# Mutating a minibinder against the glycine cleavage system transcriptional repressor

Target, the glycine cleavage system transcriptional repressor from Gammaproteobacteria (possibly one domain of it): MKQSIVISVLGEDSPGLVESLSKLVVAHQGDWVESRMASLAGQFAGILQVDLPIDQVQPFSQALEQADFGLKVIFEAAVTDATQAPMKTYQLELVGQDRPGIIHKLSSVLAQLNVNVDELETEVVEASMSGEHLFKASIRIEVSAADGADAIADALEAIANELIVDIELAES

Starting minibinder, 64 residues: EYYLYVEGDREPRAFSVYVRDEDGSLIISRRARLVYENDDGNWYRTLRLRLPRGQTLYLEVVFR

Computed backbone of the complex, before any changes:
């Protein structure tokens, strides 16, 4: 009988970390199901879903904690959600002059509308002509097909009225 | 890809573009600004839109 677990990792980035992780997963009869991993500011971090035999869960967790990868590891049981309402995926793109609070305004709107955020990426870039700093956000969200995206689009218009930003919401 | 050219009078303005399918479902909502000025003193923006093929779409532009 197999169990699904979620593992989070964090530590200094170095070559071969994913290979080392995958090697341990295979060594414990695990299947690498889904993951999100990135390197930021010299740190490697991410989350990983693994399916493995129940009797391998504790040995695997011990092997990860004892491994000399330099990674901090957290384990959680995967949440199994058997209910599926029809959903549509939208991509939200925002670009504007960098200023405090943009992500807070965006996240507040999405939370108030009970929108699930699947992925969120941000960066600050320097505009080539002016030297101004631009804030960029790219957010993947899931919206109930029954509710649609109109309320979200309206809320994004309100944000654009308060901030100097361009915003796009597009079904993907 | 498709390109939408939007041009207004002499002042920069925000505008929104909405693209919907025949069922009224929102495909794109885009808020942008007229940021370039042409030689006639009118302000404009060109948007790049990725639109599904093989269906009728409805486009609305709202100047703010």
């Amino acid at each position: 009988m197999k169990q699904s677990i979620v593992i989070s990792v964090l530590g200094e980035d170095s070559p071969g970390l994913v290979e080392s992780l995958s090697k341990l997963v295979v060594a414990h009869q695990g299947d690498w199901v889904e993951s999100r991993m990135a390197s930021l500011a010299g740190q490697f971090a991410g989350i990983l879903q693994v399916d493995l035999p129940i009797d391998q869960v504790q040995p695997f967790s011990q092997a990860l904690e004892q491994a000399d990868f330099g990674l901090k590891v957290i384990f959680e049981a995967a949440v199994t959600d058997a209910t599926q309402a029809p959903m549509k995926t939208y991509q939200l793109e925002l670009v504007g002059q960098d200023r405090p609070g943009i992500i807070h305004k965006l996240s507040s709107v999405l939370a108030q509308l009970n929108v699930n955020v699947d992925e969120l990426e941000t960066e600050v870039v320097e505009a080539s002509m002016s030297g101004e700093h631009l804030f960029k956000a790219s957010i993947r969200i899931e919206v109930s097909a029954a509710d649609g995206a109109d309320a979200i689009a309206d809320a994004l218009e309100a944000i654009a009225n308060e901030l100097i930003v361009d915003i796009e919401l597009a079904e993907s | 890809e498709y390109y939408l050219y939007v041009e207004g009078d002499r002042e920069p303005r925000a505008f929104s573009v909405y693209v919907r399918d025949e069922d009224g479902s929102l495909i794109i909502s885009r808020r942008a600004r007229l940021v370039y000025e042409n030689d006639d003193g009118n302000w404009y923006r060109t948007l790049r839109l990725r639109l599904p093929r093989g269906q009728t779409l409805y486009l609305e532009v709202v100047f703010r």

The site is a target strand and the helix beside it. Strand 3 of the binder pairs with that strand, with backbone hydrogen bonds from Ile27, Ser29 and Arg31 to target Glu171, Leu169 and Ile167, respectively. The surrounding surface is acidic, and target Asp150, Glu157, Asp166 and Glu168 all form salt bridges with binder arginines.

All structures and outcomes here are computed predictions, with no affinity measurements behind them. Each variant is made from the running best, initially the starting design, and compared with it. Residues belong to the binder unless marked as the target's.

## Ile27→Ser

Ile27→Ser, in strand 3, brings a large predicted loss. Ile27 pairs with target Glu171 through its backbone, which serine could also do, yet the model finds no reliable placement for the variant. Branched, hydrophobic isoleucine favors strands, so it may hold this segment in shape for pairing.

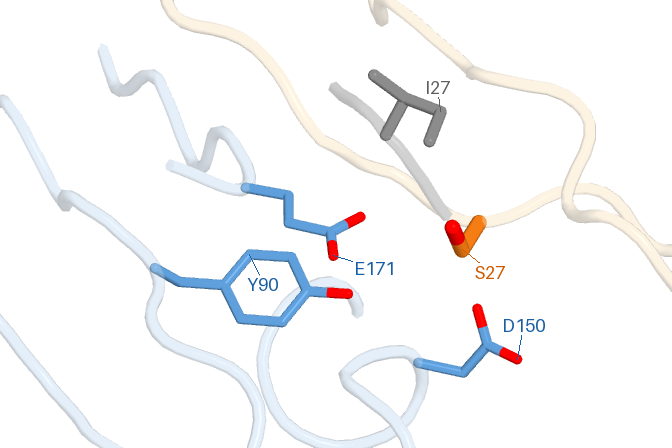
Ile27→Ser laid onto the earlier pose, with the old side chain gray, the new one orange, and target Tyr90, Asp150 and Glu171 blue. These views use one predicted model apiece and draw its polar contacts as dashes; the text goes by what most predictions agree on, which may be fewer bonds.

## Ser25→Met

The loop mutation Ser25→Met leaves predicted affinity about the same. Serine hydrogen-bonds to target Lys88, while methionine rests against that lysine, apparently an even trade. The running best keeps its serine.

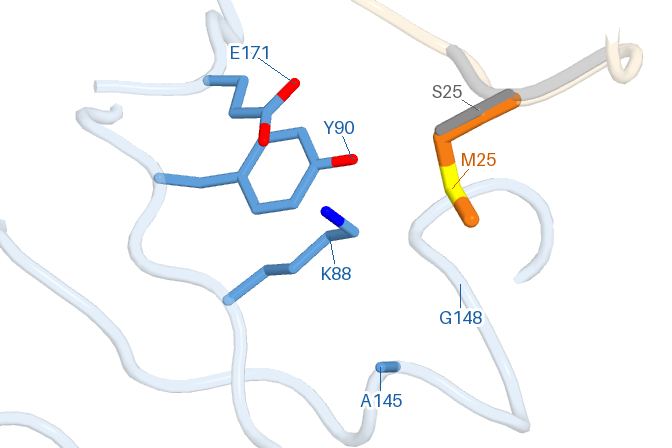
Ser25→Met with target Lys88, Tyr90 and Glu171.

## Arg45→Tyr

With Arg45→Tyr in strand 5, the variant is expected to be a much weaker binder. The salt bridge to target Asp166 disappears, and neutral tyrosine finds no lasting partner. Elsewhere, Tyr18 loses its hydrogen bond to target Glu157, while Arg64 settles against that glutamate. The missing charge pair is the likeliest cause.

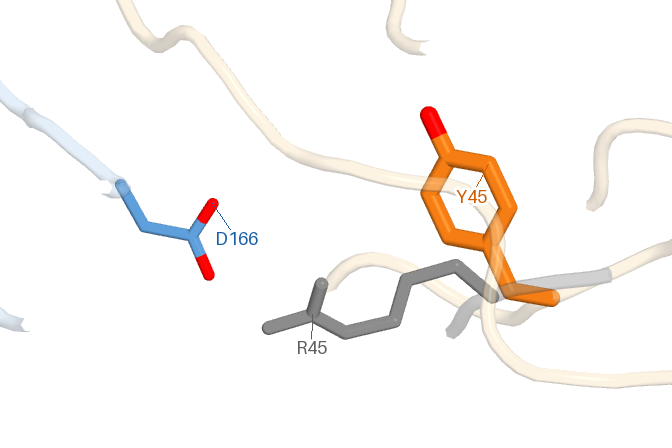
Arg45→Tyr with target Asp166.

## Arg33→Glu

Predicted affinity falls with Arg33→Glu, in the loop after strand 3. Arginine only grazes target Ile164 and Asp166, and glutamate grazes Asp166 alone. Tyr18 again loses its bond to target Glu157 as Arg64 moves against it. Little direct contact is at stake at position 33, so the cost may come from reversing a charge near an acidic surface.

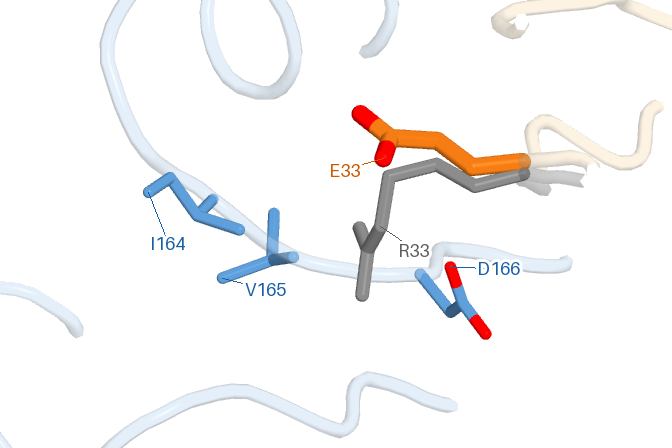
Arg33→Glu with target Ile164, Val165 and Asp166.

## Ser16→Glu and Arg33→Glu

Combining Ser16→Glu with Arg33→Glu makes the design far less likely to bind, by the model. Ser16, in strand 2, hydrogen-bonds to target Glu157 in the running best, whereas the variant has no dependable bound arrangement. The loss exceeds that of Arg33→Glu alone, plausibly because a carboxylate at position 16 repels the serine's former partner.

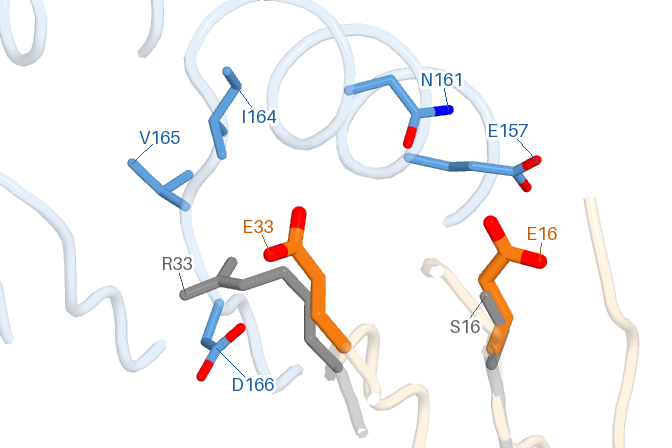
Ser16→Glu and Arg33→Glu with target Glu157, Asn161, Ile164 and Asp166.

## Arg20→Ala

Arg20→Ala, in strand 2, is predicted to be very harmful. Alanine has neither the reach nor the charge to replace the salt bridge with Asp150 on the target helix, and the binder can no longer be placed with confidence. This suggests that the pair anchors the complex.

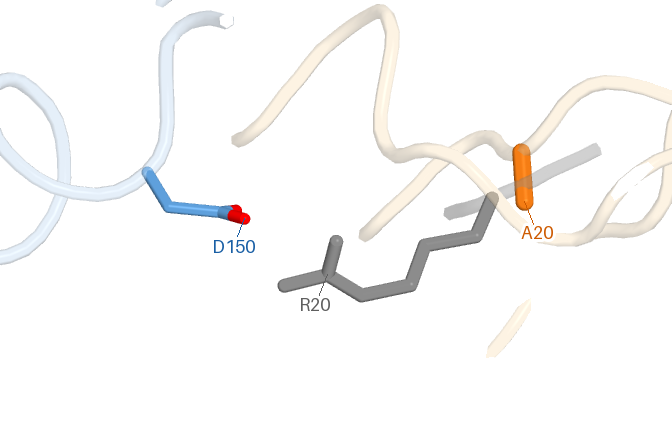
Arg20→Ala laid onto the earlier pose, with target Asp150.

## Arg31→Glu

Predicted affinity falls steeply with Arg31→Glu in strand 3. Besides pairing with the backbone of target Ile167, the arginine lies along target Glu157 and Ala160, forms a salt bridge with that glutamate and hydrogen-bonds to target Asn161. No convincing complex emerges for the variant, probably because one acid would now face another.

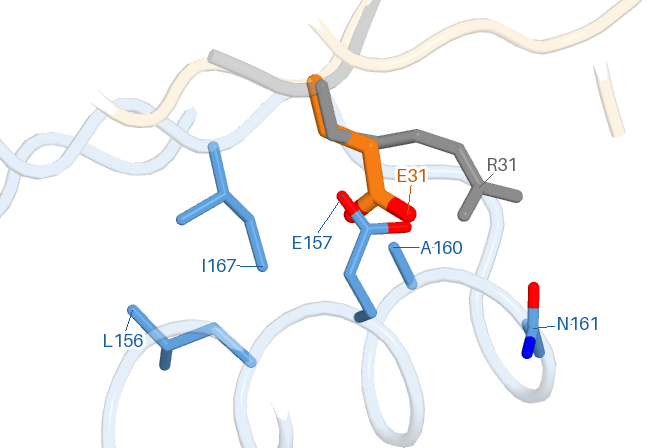
Arg31→Glu laid onto the earlier pose, with target Glu157, Ala160, Asn161 and Ile167.

## Arg31→Phe

Arg31→Phe gives a predicted gain and becomes the running best. The salt bridge and side-chain hydrogen bond go, but the backbone bond to target Ile167 stays, and the ring lies against target Glu157, Ala160 and Asn161. Arg33 now hydrogen-bonds to the backbone and side chain of target Asn161 and leans on target Ile164. Despite the nearby acid, this patch seems better served by an aromatic surface, with the neighboring arginine supplying polar contacts.

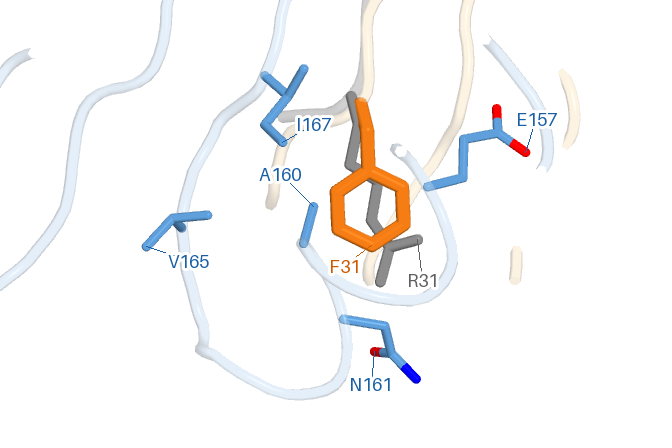
Arg31→Phe with target Glu157, Ala160, Asn161 and Ile167.

## Ile28→Asp and Arg33→Pro

The variant carrying Ile28→Asp and Arg33→Pro is expected to be a weaker binder. In strand 3, aspartate keeps isoleucine's contact with target Ala170 but brings a negative charge close to target Glu168. Proline gives up Arg33's hold on target Asn161 and Ile164 and only brushes target Asp166. Phe31 shifts toward target Ala153 and Leu156, Ser29 adds a bond to target Leu169, and Leu26 leaves target Ala149. Repulsion, the altered loop or both could be responsible.

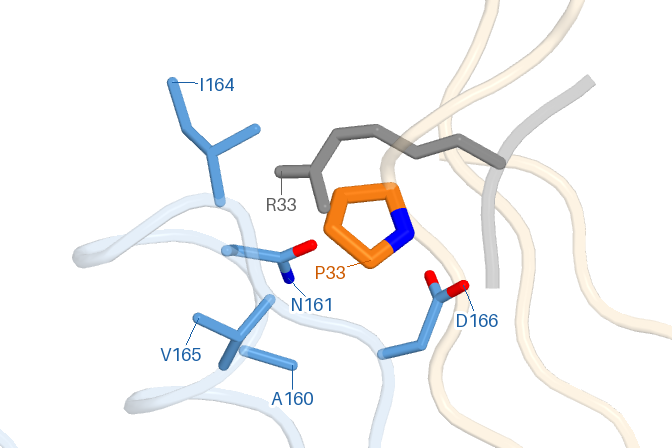
Arg33→Pro with target Asn161, Ile164 and Asp166.

## Leu26→Val and Phe31→Tyr

Together, Leu26→Val and Phe31→Tyr produce a large predicted loss. In the loop before strand 3, valine retains leucine's backbone hydrogen bond to target Tyr90 and its contact with target Ala149. Tyrosine keeps the ring's contacts and adds a hydrogen bond to target Asn161, while Arg33 loses its own bonds there. These modest changes do not explain so large a drop.

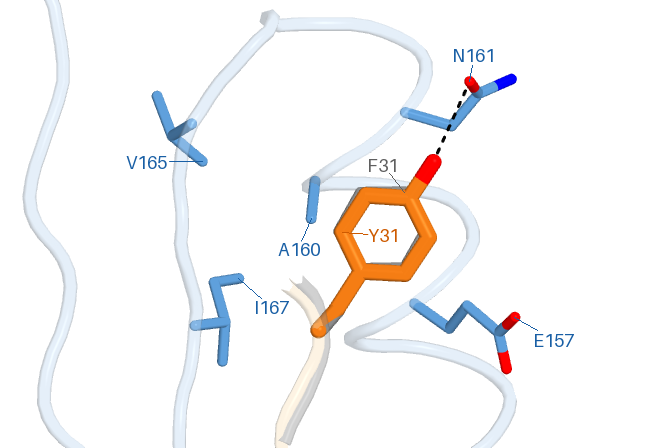
Phe31→Tyr in the double variant, with target Glu157, Ala160, Asn161 and Ile167.

## Phe31→Tyr

Alone, Phe31→Tyr is predicted to be harmless but no improvement, so Phe31 stays. Tyrosine again takes over from Arg33 in hydrogen-bonding to target Asn161. Since that exchange costs little here, the previous loss points to Leu26→Val, at least alongside tyrosine. The shorter, β-branched valine may fit the loop poorly even while touching the same partners.

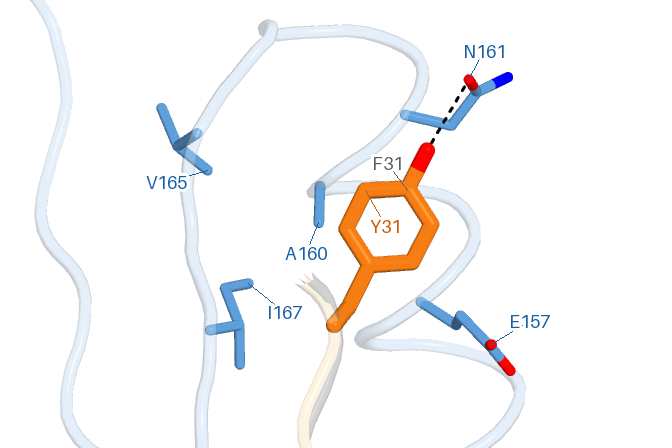
Phe31→Tyr with target Glu157, Ala160, Asn161 and Ile167.

## Arg20→Trp and Ala32→Ile

By the model, Arg20→Trp with Ala32→Ile is much less likely to bind. Tryptophan merely skims target Asp150, where arginine forms a salt bridge. Isoleucine, in strand 3, makes fuller contact with target Asp166 than alanine does. The backbones of Arg33 and Leu34 also bond to that aspartate, and Leu34 reaches target Val95, though Arg33 releases the backbone of target Asn161. As Arg20→Ala suggests, the lost salt bridge probably outweighs the added contacts.

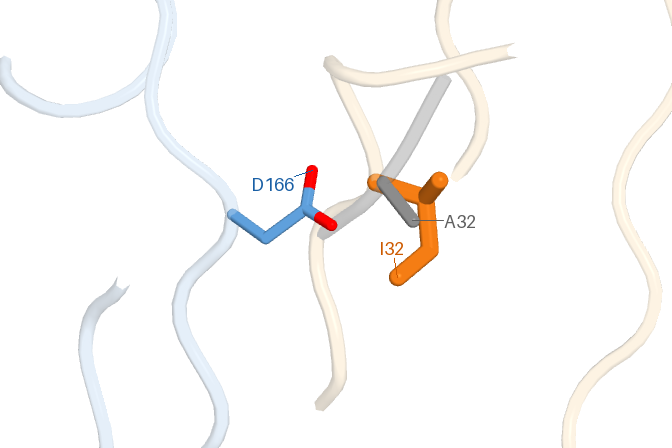
Ala32→Ile with target Asp166.

## Ser25→Arg and Ser29→Ala

Predicted affinity rises with Ser25→Arg and Ser29→Ala, and both are carried forward. Arg25 trades the hydrogen bond to target Lys88 for a salt bridge with target Glu171, although it sits near the lysine's positive charge. Ala29 keeps the strand 3 backbone bond to target Leu169. Meanwhile, Phe31 moves off target Ala160 and Asn161 onto the hydrophobic target residues Ala153, Leu156 and Ile167, and Arg33 loses its bond to the backbone of target Asn161. The new charge pair may help, or removing the hydroxyl at position 29 may allow a snugger nonpolar fit; this variant cannot separate the two.

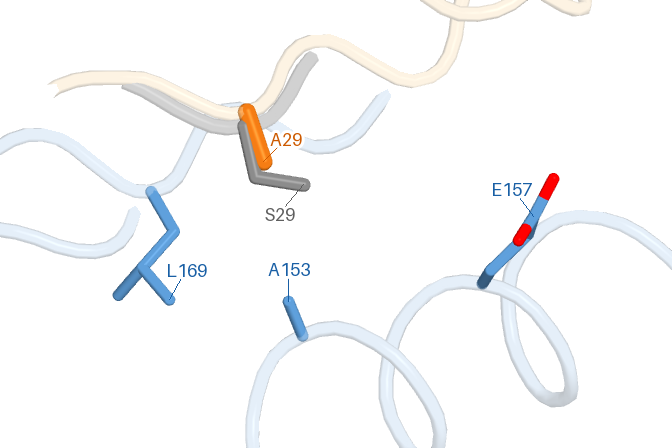
Ser29→Ala with target Ala153, Glu157 and Leu169.

## Phe31→Arg and Ala32→Lys

Phe31→Arg plus Ala32→Lys is predicted to be strongly harmful. Arg31 recovers its polar bonds to target Glu157 and Asn161 but lacks the ring's packing against target Ala153, Leu156 and Ile167. Lys32 lies against target Asp166, which alanine hardly reaches, without forming a salt bridge. Arg33 turns from target Glu157, Ala160 and Asn161 to pair with that aspartate. Extra positive charge seems a poor substitute for hydrophobic packing here, though either mutation may contribute.

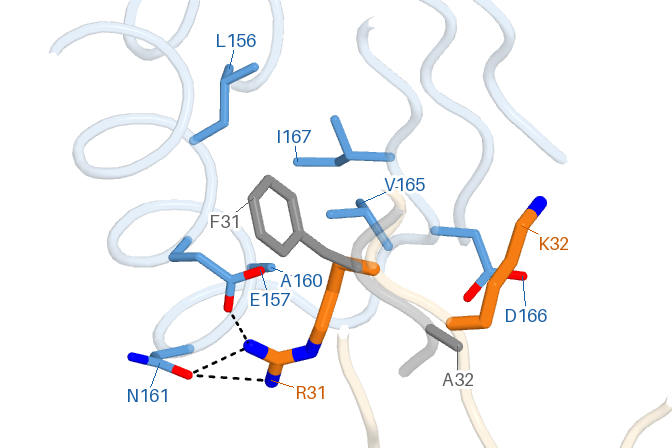
Phe31→Arg and Ala32→Lys with target Leu156, Glu157, Asn161, Asp166 and Ile167.

## Tyr18→Pro and Arg25→Tyr

A large predicted loss follows Tyr18→Pro and Arg25→Tyr. They remove the side chains that hydrogen-bond to target Glu157 and pair with target Glu171, respectively, and the binder's position becomes uncertain. Proline is the stronger suspect because it lacks a backbone NH and could distort strand 2, but its effect is not isolated.

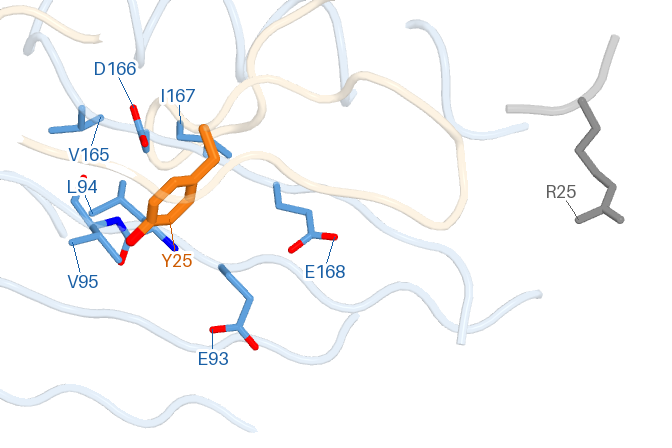
Arg25→Tyr laid onto the earlier pose, with target Glu93, Val95, Asp166 and Glu168.

## Glu11→Arg

Predicted affinity holds roughly steady with Glu11→Arg, which is not kept. Neither side chain at this loop position makes lasting contact with the target. A complementary charge appears to offer little away from the interface.

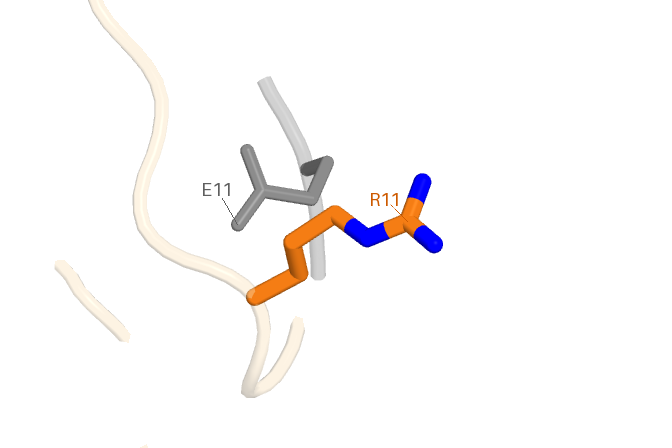
Glu11→Arg with the old binder laid onto the new pose and no target residue close enough to draw.

## Arg20→Ser and Phe31→Tyr

With Arg20→Ser and Phe31→Tyr, the design is expected to be a far weaker binder. Serine loses the salt bridge and falls short of target Asp150. Tyrosine keeps much of the ring's packing and hydrogen-bonds to the backbone of target Ala153, while Tyr18 and Arg33 lose their bonds to target Glu157. The other replacements of Arg20 make it the likely cause, although tyrosine's harmless prediction comes from an earlier design in which the ring sits differently.

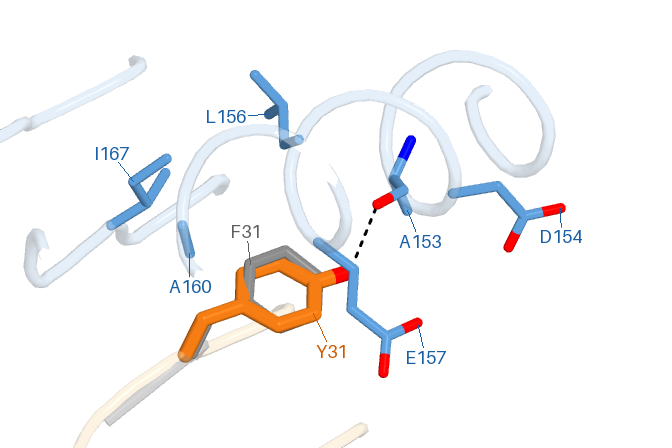
Phe31→Tyr with target Ala153, Leu156, Glu157, Ala160 and Ile167.

## Glu22→Ala and Arg25→Ser

The loop mutations Glu22→Ala and Arg25→Ser make little predicted difference, and the running best stands. Position 22 has no persistent target contact in either form. Ser25 gives up the salt bridge to target Glu171 and regains its bond to target Lys88. Arg33 lets go of target Glu157, Ala160 and Asn161, while Arg64 settles against that glutamate. Unless Glu22→Ala masks a cost, Arg25 is dispensable, which hints that Ser29→Ala supplies the earlier predicted gain.

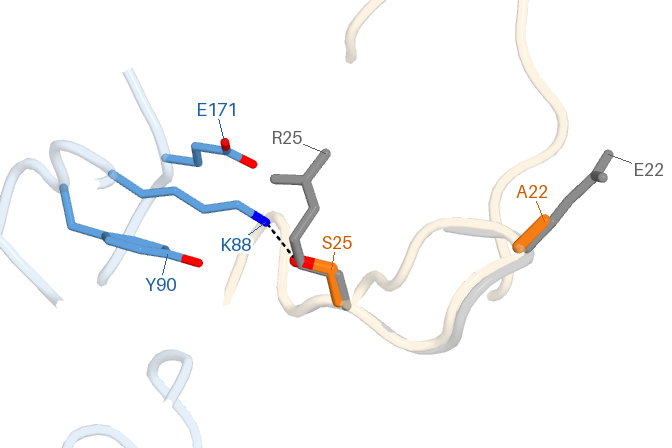
Arg25→Ser and Glu22→Ala with target Lys88, Tyr90 and Glu171.

## The final design

The overall best carries Ser25→Arg, Ser29→Ala and Arg31→Phe. It is expected to be a much stronger binder than the starting design, and its interface is modelled with confidence.

Final sequence: EYYLYVEGDREPRAFSVYVRDEDGRLIIARFARLVYENDDGNWYRTLRLRLPRGQTLYLEVVFR

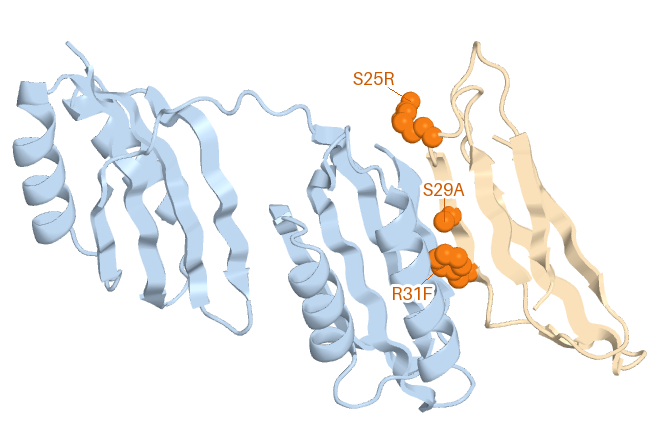
The whole final complex, with the target pale blue, the binder pale orange and the side chains that differ from the start as orange spheres.

## What this target wants from a binder

The predictions favor a binder strand paired with the target from Ile167 to Glu171, with Ile27, Ile28 and a small Ala29 along it and Leu26 leading into it. At position 31 they favor an aromatic ring against target Ala153, Leu156 and Ile167. Phenylalanine serves, and tyrosine matches it in the one design where it is tested alone.

Around that core, the favored designs meet the target's acids with well-placed arginines. The evidence is strongest for Arg20 at target Asp150 and Arg45 at target Asp166. Arg30 and Arg64 also form salt bridges but are untested, and the hydroxyls of Ser16 and Tyr18 bond to target Glu157. Arginine is preferred to glutamate at position 33, though its partners vary. Positions 11, 22 and 25 appear more tolerant.

The predictions argue against acids at positions 31 and 33, and probably 16 and 28, as well as against serine at 27, valine at 26 and, less certainly, proline in strand 2. Added contacts or positive charge do not by themselves raise predicted affinity, especially in variants that give up an anchoring salt bridge or the aromatic packing.